# A helical minibinder and its interface with a peptidoglycan domain protein

The starting design was an 83-residue minibinder that laid its first and third helices against a peptidoglycan domain protein from Bacteroidota. All structures and binding effects described here were predicted by computation, not measured in a laboratory.

Target sequence: MKKTFDELFEGVIRHEGYYANVTGDKGGETYMGIARNLHPDWEGWAVIDVYKSEVGRIKHNAKIEIPGLTFLVKEFYRHTFYHKYRIESINHEALQEIIFDWCVNSGYWGSCGVQKVLNRFFDSDLKLDGIIGNKTIAAINASNPEQLFNAIKAARIHYYEVIARKGENAKFLDGWLRRVERILFSYQGVQN

Starting binder sequence: DQARDALKEQIQDQKNGLQQSIRAAGDDEDDAAIKALLEAVADLSDEWFDAVDDMDEEQMEALRDALAELGEALWDLLLRGNR

Modelled complex:
């Protein structure tokens, strides 16, 4: 069974704050995970700028209640991640979720991580180019879904453990692990 | 031309990954050397991006393959393992 974009979006967006503009943050202004310094051309910035001109300073973590802004956020995630990484072409919903979430969280390293797992454990010979093309999709869909899900989850945990040893990153590890640990192969029997 | 756009996107995606790793790197002497290497590769990525428009198909295929090999090497350098 497959998930819709809206279902996948809700799964990743709960980890993102609303508005932020923390001094010294290299991403600059951020809204629902979209950093202005990385995505200055995103159409939502015009909406946020108009809102700012009307209210002055936007409070940290404020949800901006302007009609259409959430639609622009969704369209950004749909284009930048869901379509780019071809999530709708993945047959199993658990694989859709864990791959989409890792690509949203880690970009190029997420898509490369999936290819690395397929090569190492699933007899694939994919180029580690970060491009989820026809060969990568075919390899995903040909794999046992639970075995691939477990391998991707483990690889993502290892990825965070490696980067947590570098610099001042140890403080982020718990949050990173909680994010990936909430993603289950099946949610049957889980209380809401 | 679609091939050119795809190659430019691959270059940009890899560069974005390098920038992410640069931001995550520490400040000690060992991390400083790795950070400098990643910055140099990111600068080369800008040059490759600009050069794509003048490449023929054989050159573009060679660059695509080289970028994939570079991605494998960067993964091994930064992440040490079978990820």
């Amino acid at each position: 069974m497959k998930k819709t974009f809206d279902e996948l979006f809700e799964g990743v967006i709960r980890h993102e704050g609303y508005y932020a503009n923390v001094t010294g943050d290299k991403g600059g202004e951020t809204y629902m995970g979209i950093a202005r310094n990385l995505h200055p051309d995103w159409e939502g910035w015009a909406v946020i700028d108009v809102y700012k001109s009307e209210v002055g300073r936007i409070k940290h973590n404020a949800k901006i209640e302007i009609p259409g802004l959430t639609f622009l956020v969704k369209e950004f995630y749909r284009h930048t991640f869901y379509h780019k990484y071809r999530i709708e072409s993945i047959n199993h919903e658990a694989l859709q979720e864990i791959i989409f979430d890792w690509c949203v969280n880690s970009g190029y390293w997420g898509s490369c991580g999936v290819q690395k797992v397929l090569n190492r454990f699933f007899d694939s010979d994919l180029k580690l180019d970060g491009i989820i093309g026809n060969k990568t999709i075919a390899a995903i869909n040909a794999s046992n879904p639970e075995q691939l899900f477990n391998a991707i989850k483990a690889a993502r945990i290892h990825y965070y453990e490696v980067i947590a040893r570098k610099g001042e990153n140890a403080k982020f590890l718990d949050g990173w692990l909680r994010r990936v640990e909430r993603i289950l192969f099946s949610y049957q029997g889980v209380q809401n | 031309d679609q091939a050119r756009d795809a190659l430019k996107e691959q270059i940009q995606d890899q560069k974005n990954g390098l920038q992410q790793s640069i931001r995550a790197a520490g400040d000690d002497e060992d991390d400083a050397a790795i950070k400098a290497l990643l910055e140099a590769v990111a600068d080369l990525s800008d040059e490759w991006f600009d050069a794509v428009d003048d490449m023929d198909e054989e050159q573009m295929e060679a660059l695509r393959d080289a970028l994939a090999e570079l991605g494998e090497a960067l993964w091994d350098l930064l992440l040490r393992g079978n990820r």

Helix 1 of the binder ran past the target's Lys84, Tyr108 and Trp109. Helix 3 also met Trp109, along with the target's Lys116, Lys127, Leu128 and Tyr159. Each mutant was made from the best design so far and compared with it.

## Around the target's Trp109

The first mutant had arginine in place of the binder's Leu74, a helix 3 residue that grazed the target's Trp109. By prediction, this probably impaired binding severely, and the starting design stayed. No reliable bound arrangement emerged. A long, charged side chain may have been hard to accommodate in a nonpolar spot.

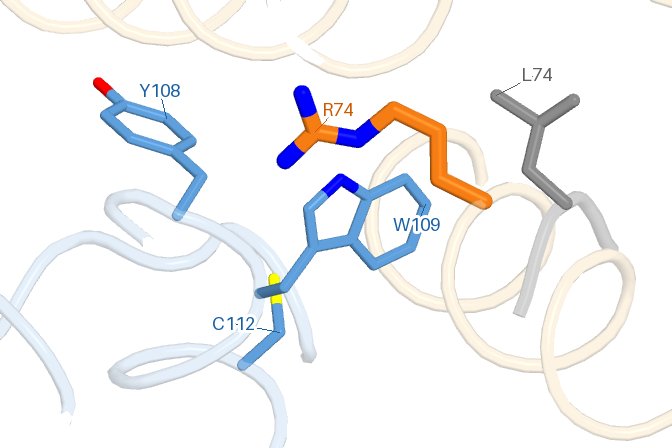
Arginine (orange) in place of the binder's Leu74 (gray), with the target's Tyr108, Trp109 and Cys112 in blue. In every panel, a dashed line is a polar contact in that particular model; only those that persist from model to model count as bonds in the text.

On helix 1, phenylalanine was put in place of Gly17, whose backbone formed a hydrogen bond with the target's Trp109. This form was predicted to grip the target far less tightly. It could not be placed with confidence, plausibly because a bulky ring needed space where the helix approached the target closely.

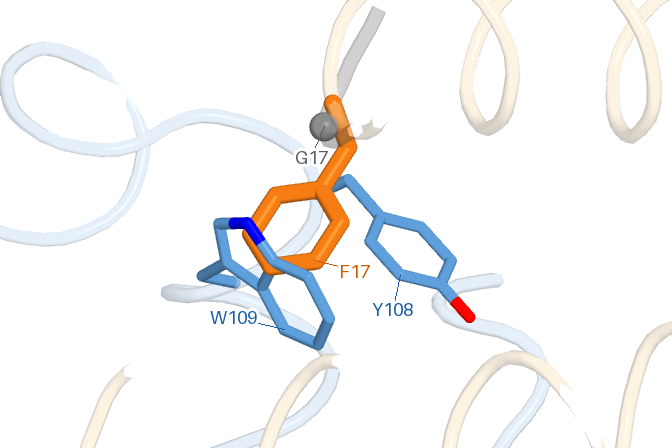
Phenylalanine in place of Gly17, overlaid on the earlier design's pose, with the target's Tyr108 and Trp109.

Isoleucine in place of Leu79 altered a helix 3 residue that rested against the target's Trp109 and Tyr159. The variant was expected to gain affinity and became the best design so far. Ile79 kept both contacts and added a backbone hydrogen bond to the target's His158. Branching nearer the backbone may have adjusted the fit while preserving the hydrophobic surface that aromatic rings favor.

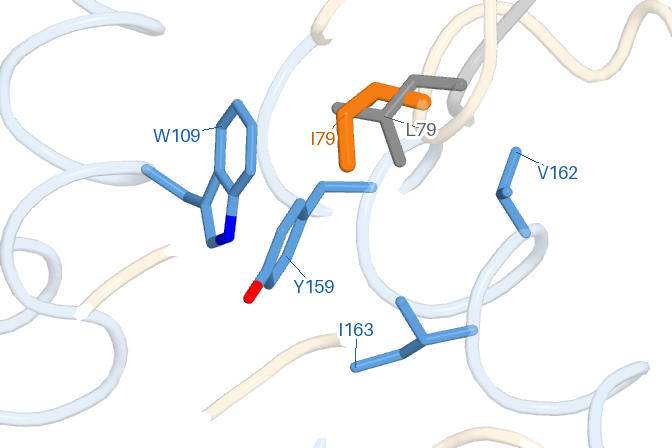
Isoleucine in place of Leu79, with the target's Trp109, Tyr159, Val162 and Ile163.

Next came histidine in place of Trp75, the helix 3 residue that lay against the target's Trp109, Cys112, Gly113, Lys116 and Leu128. This mutant was dropped, with much worse computed binding. Its position on the target was uncertain. The smaller, more polar histidine presumably could not cover the broad patch that tryptophan had spanned.

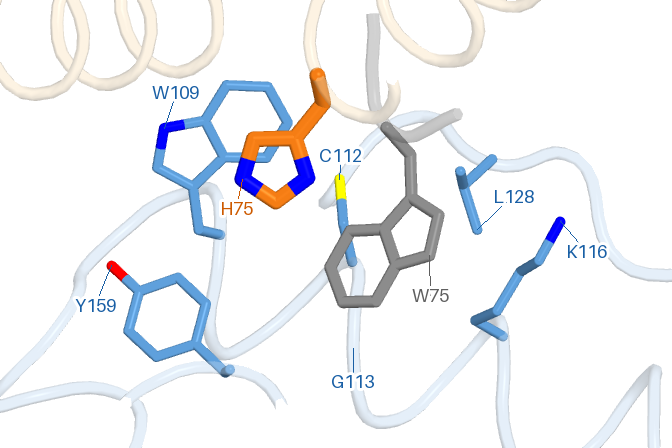
Histidine in place of Trp75, overlaid on the earlier pose, with the target's Trp109, Cys112, Gly113, Lys116, Leu128 and Tyr159.

## The polar contacts of helix 1

Glutamine was tried in place of the binder's Glu9, which formed a salt bridge with the target's Lys84. The predictions indicated that this probably weakened binding greatly, and they gave no dependable complex. Glutamine has nearly the shape of glutamate but is neutral, so the lost charge was the likeliest cause.

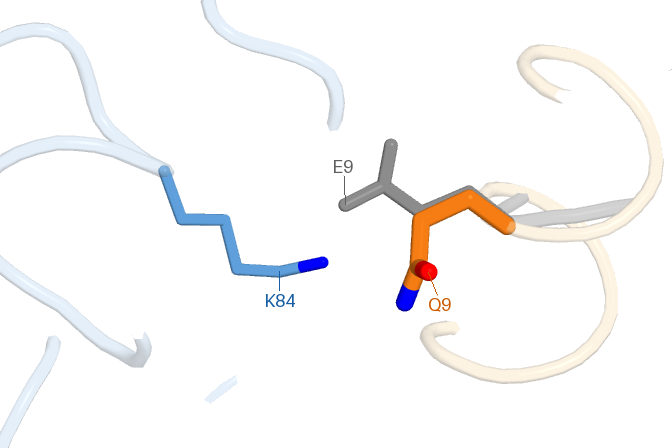
Glutamine in place of Glu9, overlaid on the earlier pose, with the target's Lys84.

Tryptophan in place of Gln14 changed a binder residue that both leaned on the target's Tyr108 and hydrogen-bonded to it. The tryptophan form held the target far less tightly in the modelling, with no clear placement. Although aromatic rings can stack, this one may have been too large, and it could not reproduce the bonding pattern of glutamine's amide.

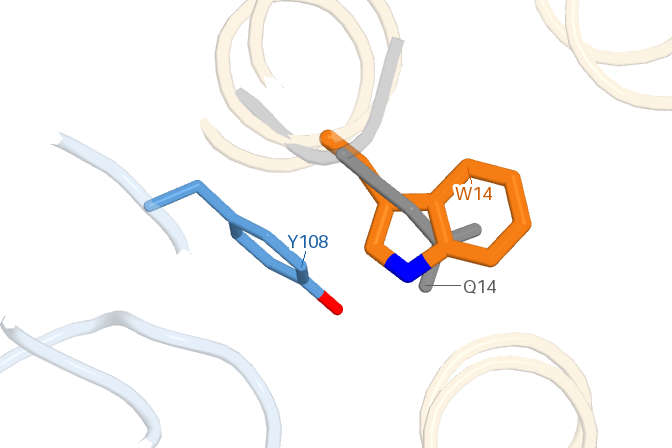
Tryptophan in place of Gln14, overlaid on the earlier pose, with the target's Tyr108.

## Along helix 3

Another mutant carried tyrosine in place of Ile79, which touched the target's Trp109 and Tyr159 and made the backbone hydrogen bond to His158. It was predicted to lose a great deal of affinity, so isoleucine stayed. No new contacts could be trusted. Since leucine and isoleucine both fitted here, the site seemed suited to a medium aliphatic side chain rather than a long ring with a polar tip.

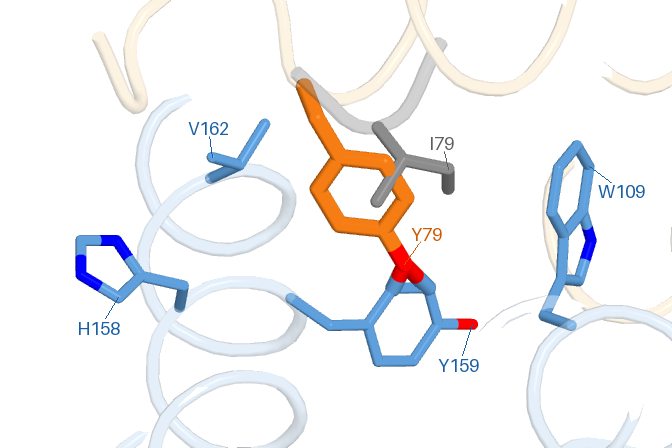
Tyrosine in place of Ile79, with the target's Trp109, His158, Tyr159 and Val162.

Alanine went in place of Leu74, which in the best design so far sat against the target's Trp109. This variant was discarded: its predicted binding was far worse and its docking uncertain. Alanine removed most of the side chain, whereas arginine had added length and charge. Together they suggested a need for leucine's nonpolar bulk, either against the target or within the binder's own fold.

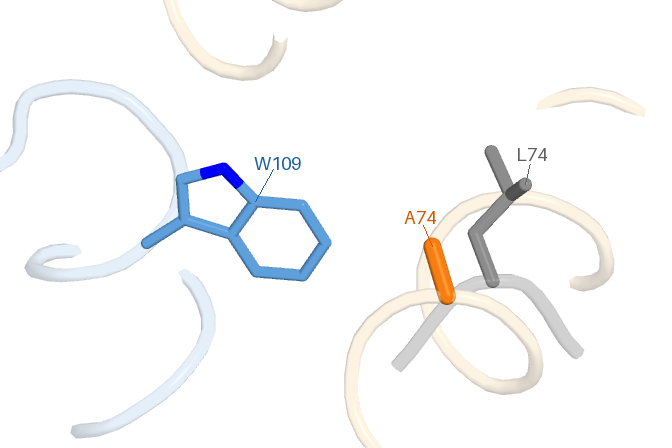
Alanine in place of Leu74, with the target's Trp109.

Leucine in place of Asp76 replaced one of the binder's two salt-bridge partners for the target's Lys116. As computed, the mutation probably did great harm to binding, and no convincing bound structure resulted. Leucine could not pair with the lysine's charge, and the other partner, the binder's Glu72, was apparently not enough to compensate.

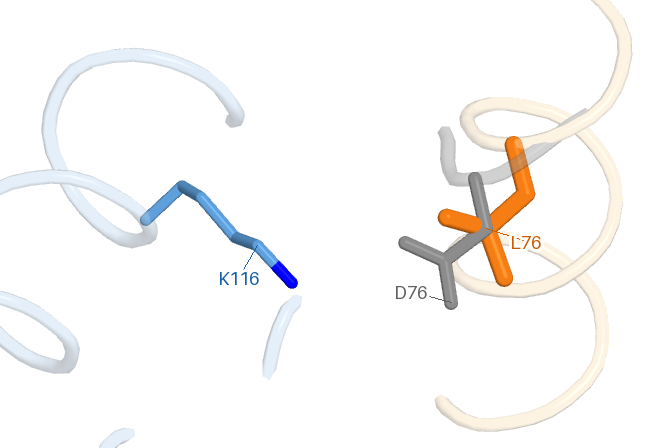
Leucine in place of Asp76, overlaid on the earlier pose, with the target's Lys116.

## Where helix 1 passes the target's Trp109

Valine was put in place of the binder's Leu18, which had no consistent contact with the target. The valine form was predicted to grip more tightly and was carried forward together with Ile79. Val18 only brushed the target's Trp109, too little to explain the gain. The smaller side chain might have changed how the binder's helices settled together.

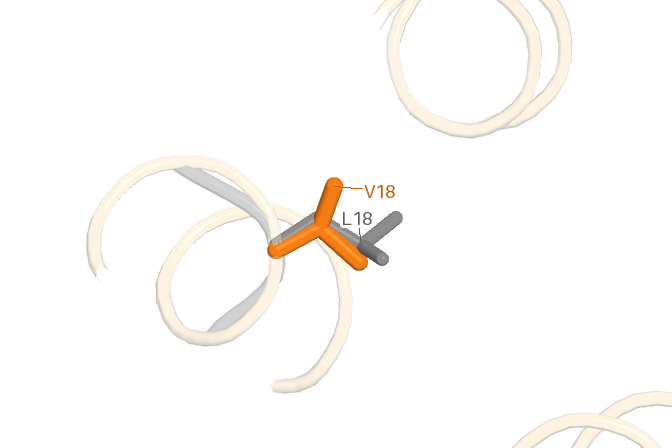
Valine in place of Leu18, with no target residue near enough to be drawn.

Beside it, alanine in place of Gly17 added a methyl group at the backbone hydrogen bond to the target's Trp109. The variant was expected to lose affinity, and glycine stayed. Ala17 kept that bond and pressed against the target's Tyr108 and Trp109, but hydrogen bonds from the binder's Gln20 and Ser21, to the target's Tyr159 and Trp109 respectively, disappeared. Given the larger loss with phenylalanine, side chains here seemed to push the helix out of position.

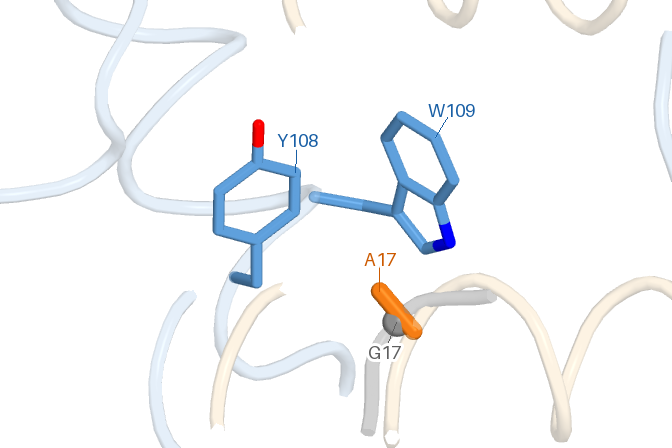
Alanine in place of Gly17, with the target's Tyr108 and Trp109.

## The loops and the flanks of helix 3

In the loop after helix 3, glutamine went in place of Gly81, which lightly touched the target's His158. Predicted binding showed no real gain or loss, and the mutation was not kept. Gln81 lay against the target's Val162, but this added contact apparently brought no net benefit.

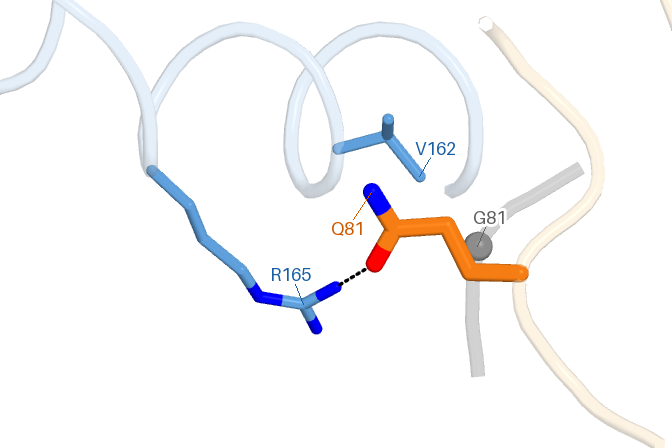
Glutamine in place of Gly81, with the target's Val162 and Arg165.

In the loop after helix 1, serine was tried in place of Gly26, which just reached the target's Gly167. The modelling suggested that this probably impaired binding, so glycine remained. Ser26 made fuller contact with Gly167, but the binder's Gln20 lost its hydrogen bond to the target's Tyr159. Glycine may have allowed a turn that serine adopted less easily.

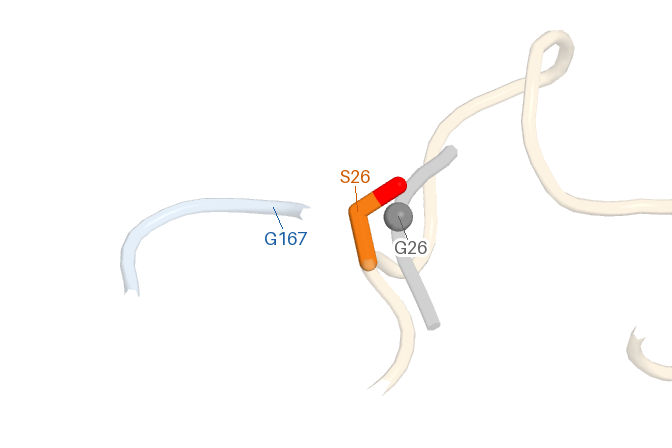
Serine in place of Gly26, with the target's Gly167.

Leucine in place of Ala68 enlarged a helix 3 residue that nestled against the target's Lys127. This form had a far looser predicted grip, and its placement was unreliable. There may have been room for little more than a methyl group.

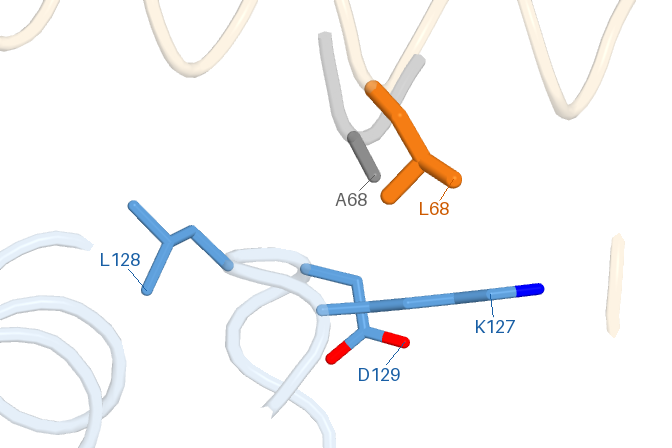
Leucine in place of Ala68, with the target's Lys127, Leu128 and Asp129.

Aspartate in place of the same Ala68 brought a negative charge to the contact with the target's Lys127. The variant was computed to lose affinity heavily, and no trustworthy complex was found. The target's nearby Asp129 might have repelled it, but limited space would account for both the leucine and aspartate results.

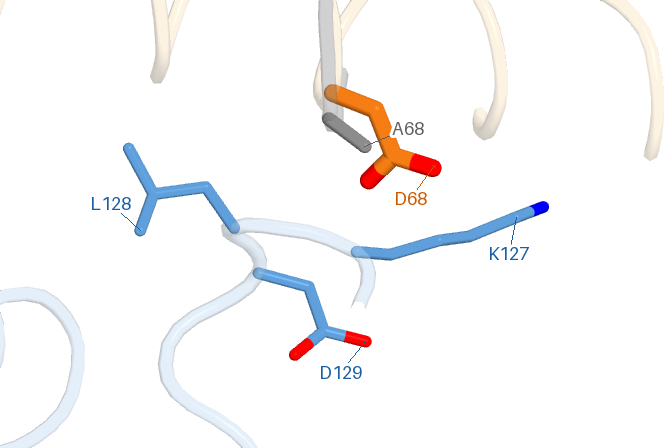
Aspartate in place of Ala68, with the target's Lys127, Leu128 and Asp129.

Arginine was put in place of Ala25, a binder loop residue that skimmed the target's Gly167. This was one to drop, as its predicted binding was worse. Arg25 rested on the target's Lys166, bringing two positive charges together, and their repulsion likely outweighed the extra contact.

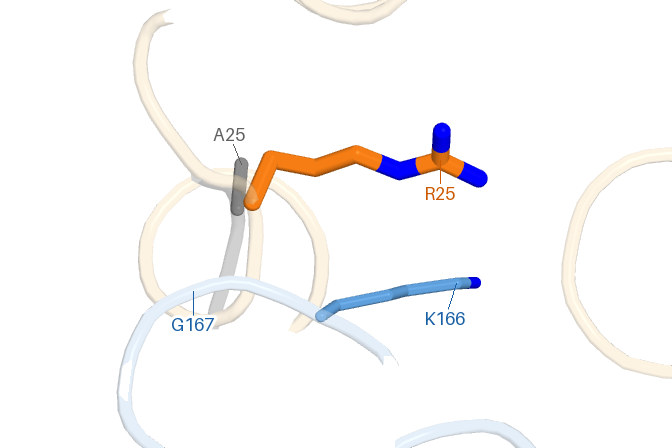
Arginine in place of Ala25, with the target's Lys166 and Gly167.

Aspartate in place of Arg80 reversed the charge of a helix 3 residue that lay close to the target's Arg120. The variant was a keeper, predicted to bind better. Asp80 formed a salt bridge with Arg120, so the gain plausibly came from turning a repulsion into an attraction.

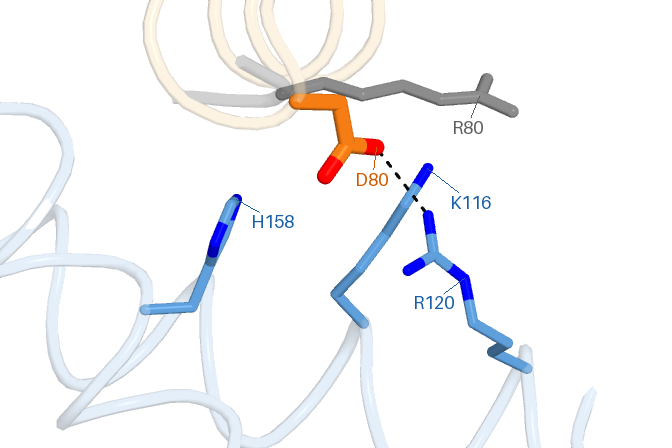
Aspartate in place of Arg80, with the target's Lys116, Arg120 and His158.

## The interface as a whole

The best design overall combined valine in place of Leu18, isoleucine in place of Leu79 and aspartate in place of Arg80. It was predicted to bind far better than the starting design, with a confidently modelled interface.

Final binder sequence: DQARDALKEQIQDQKNGVQQSIRAAGDDEDDAAIKALLEAVADLSDEWFDAVDDMDEEQMEALRDALAELGEALWDLLIDGNR

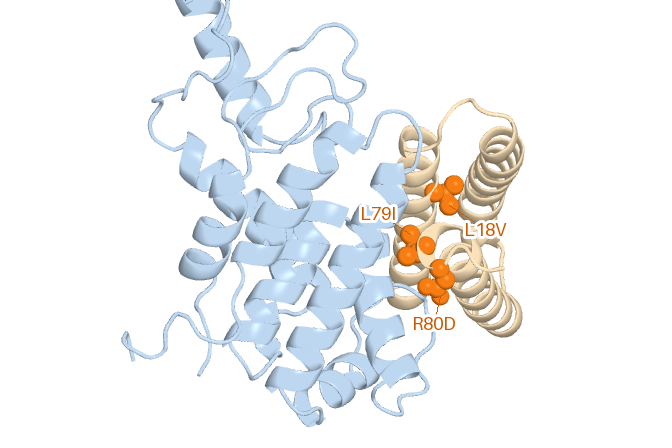
The final complex, with the target in pale blue, the binder in pale orange and the side chains that differ from the start as orange spheres.

The predictions favored a hydrophobic center on the binder's helix 3. Leu74, Trp75 and Leu78 gathered around the target's Trp109, while Ile79 met its His158 and Tyr159. On helix 1, they favored Gln14 against the target's Tyr108, along with valine at position 18. Around this center, acidic binder residues answered the target's positive charges: Glu9 and Asp13 paired with Lys84, Asp65 with Lys127, Glu72 and Asp76 with Lys116, and Asp80 with Arg120.

The predictions also favored keeping the binder small at Gly17, Gly26 and Ala68. They argued against shrinking Leu74 or Trp75, putting large rings at positions 14, 17 or 79, removing the charge of Glu9 or Asp76, and placing arginine at position 74 or beside the target's Lys166 or Arg120.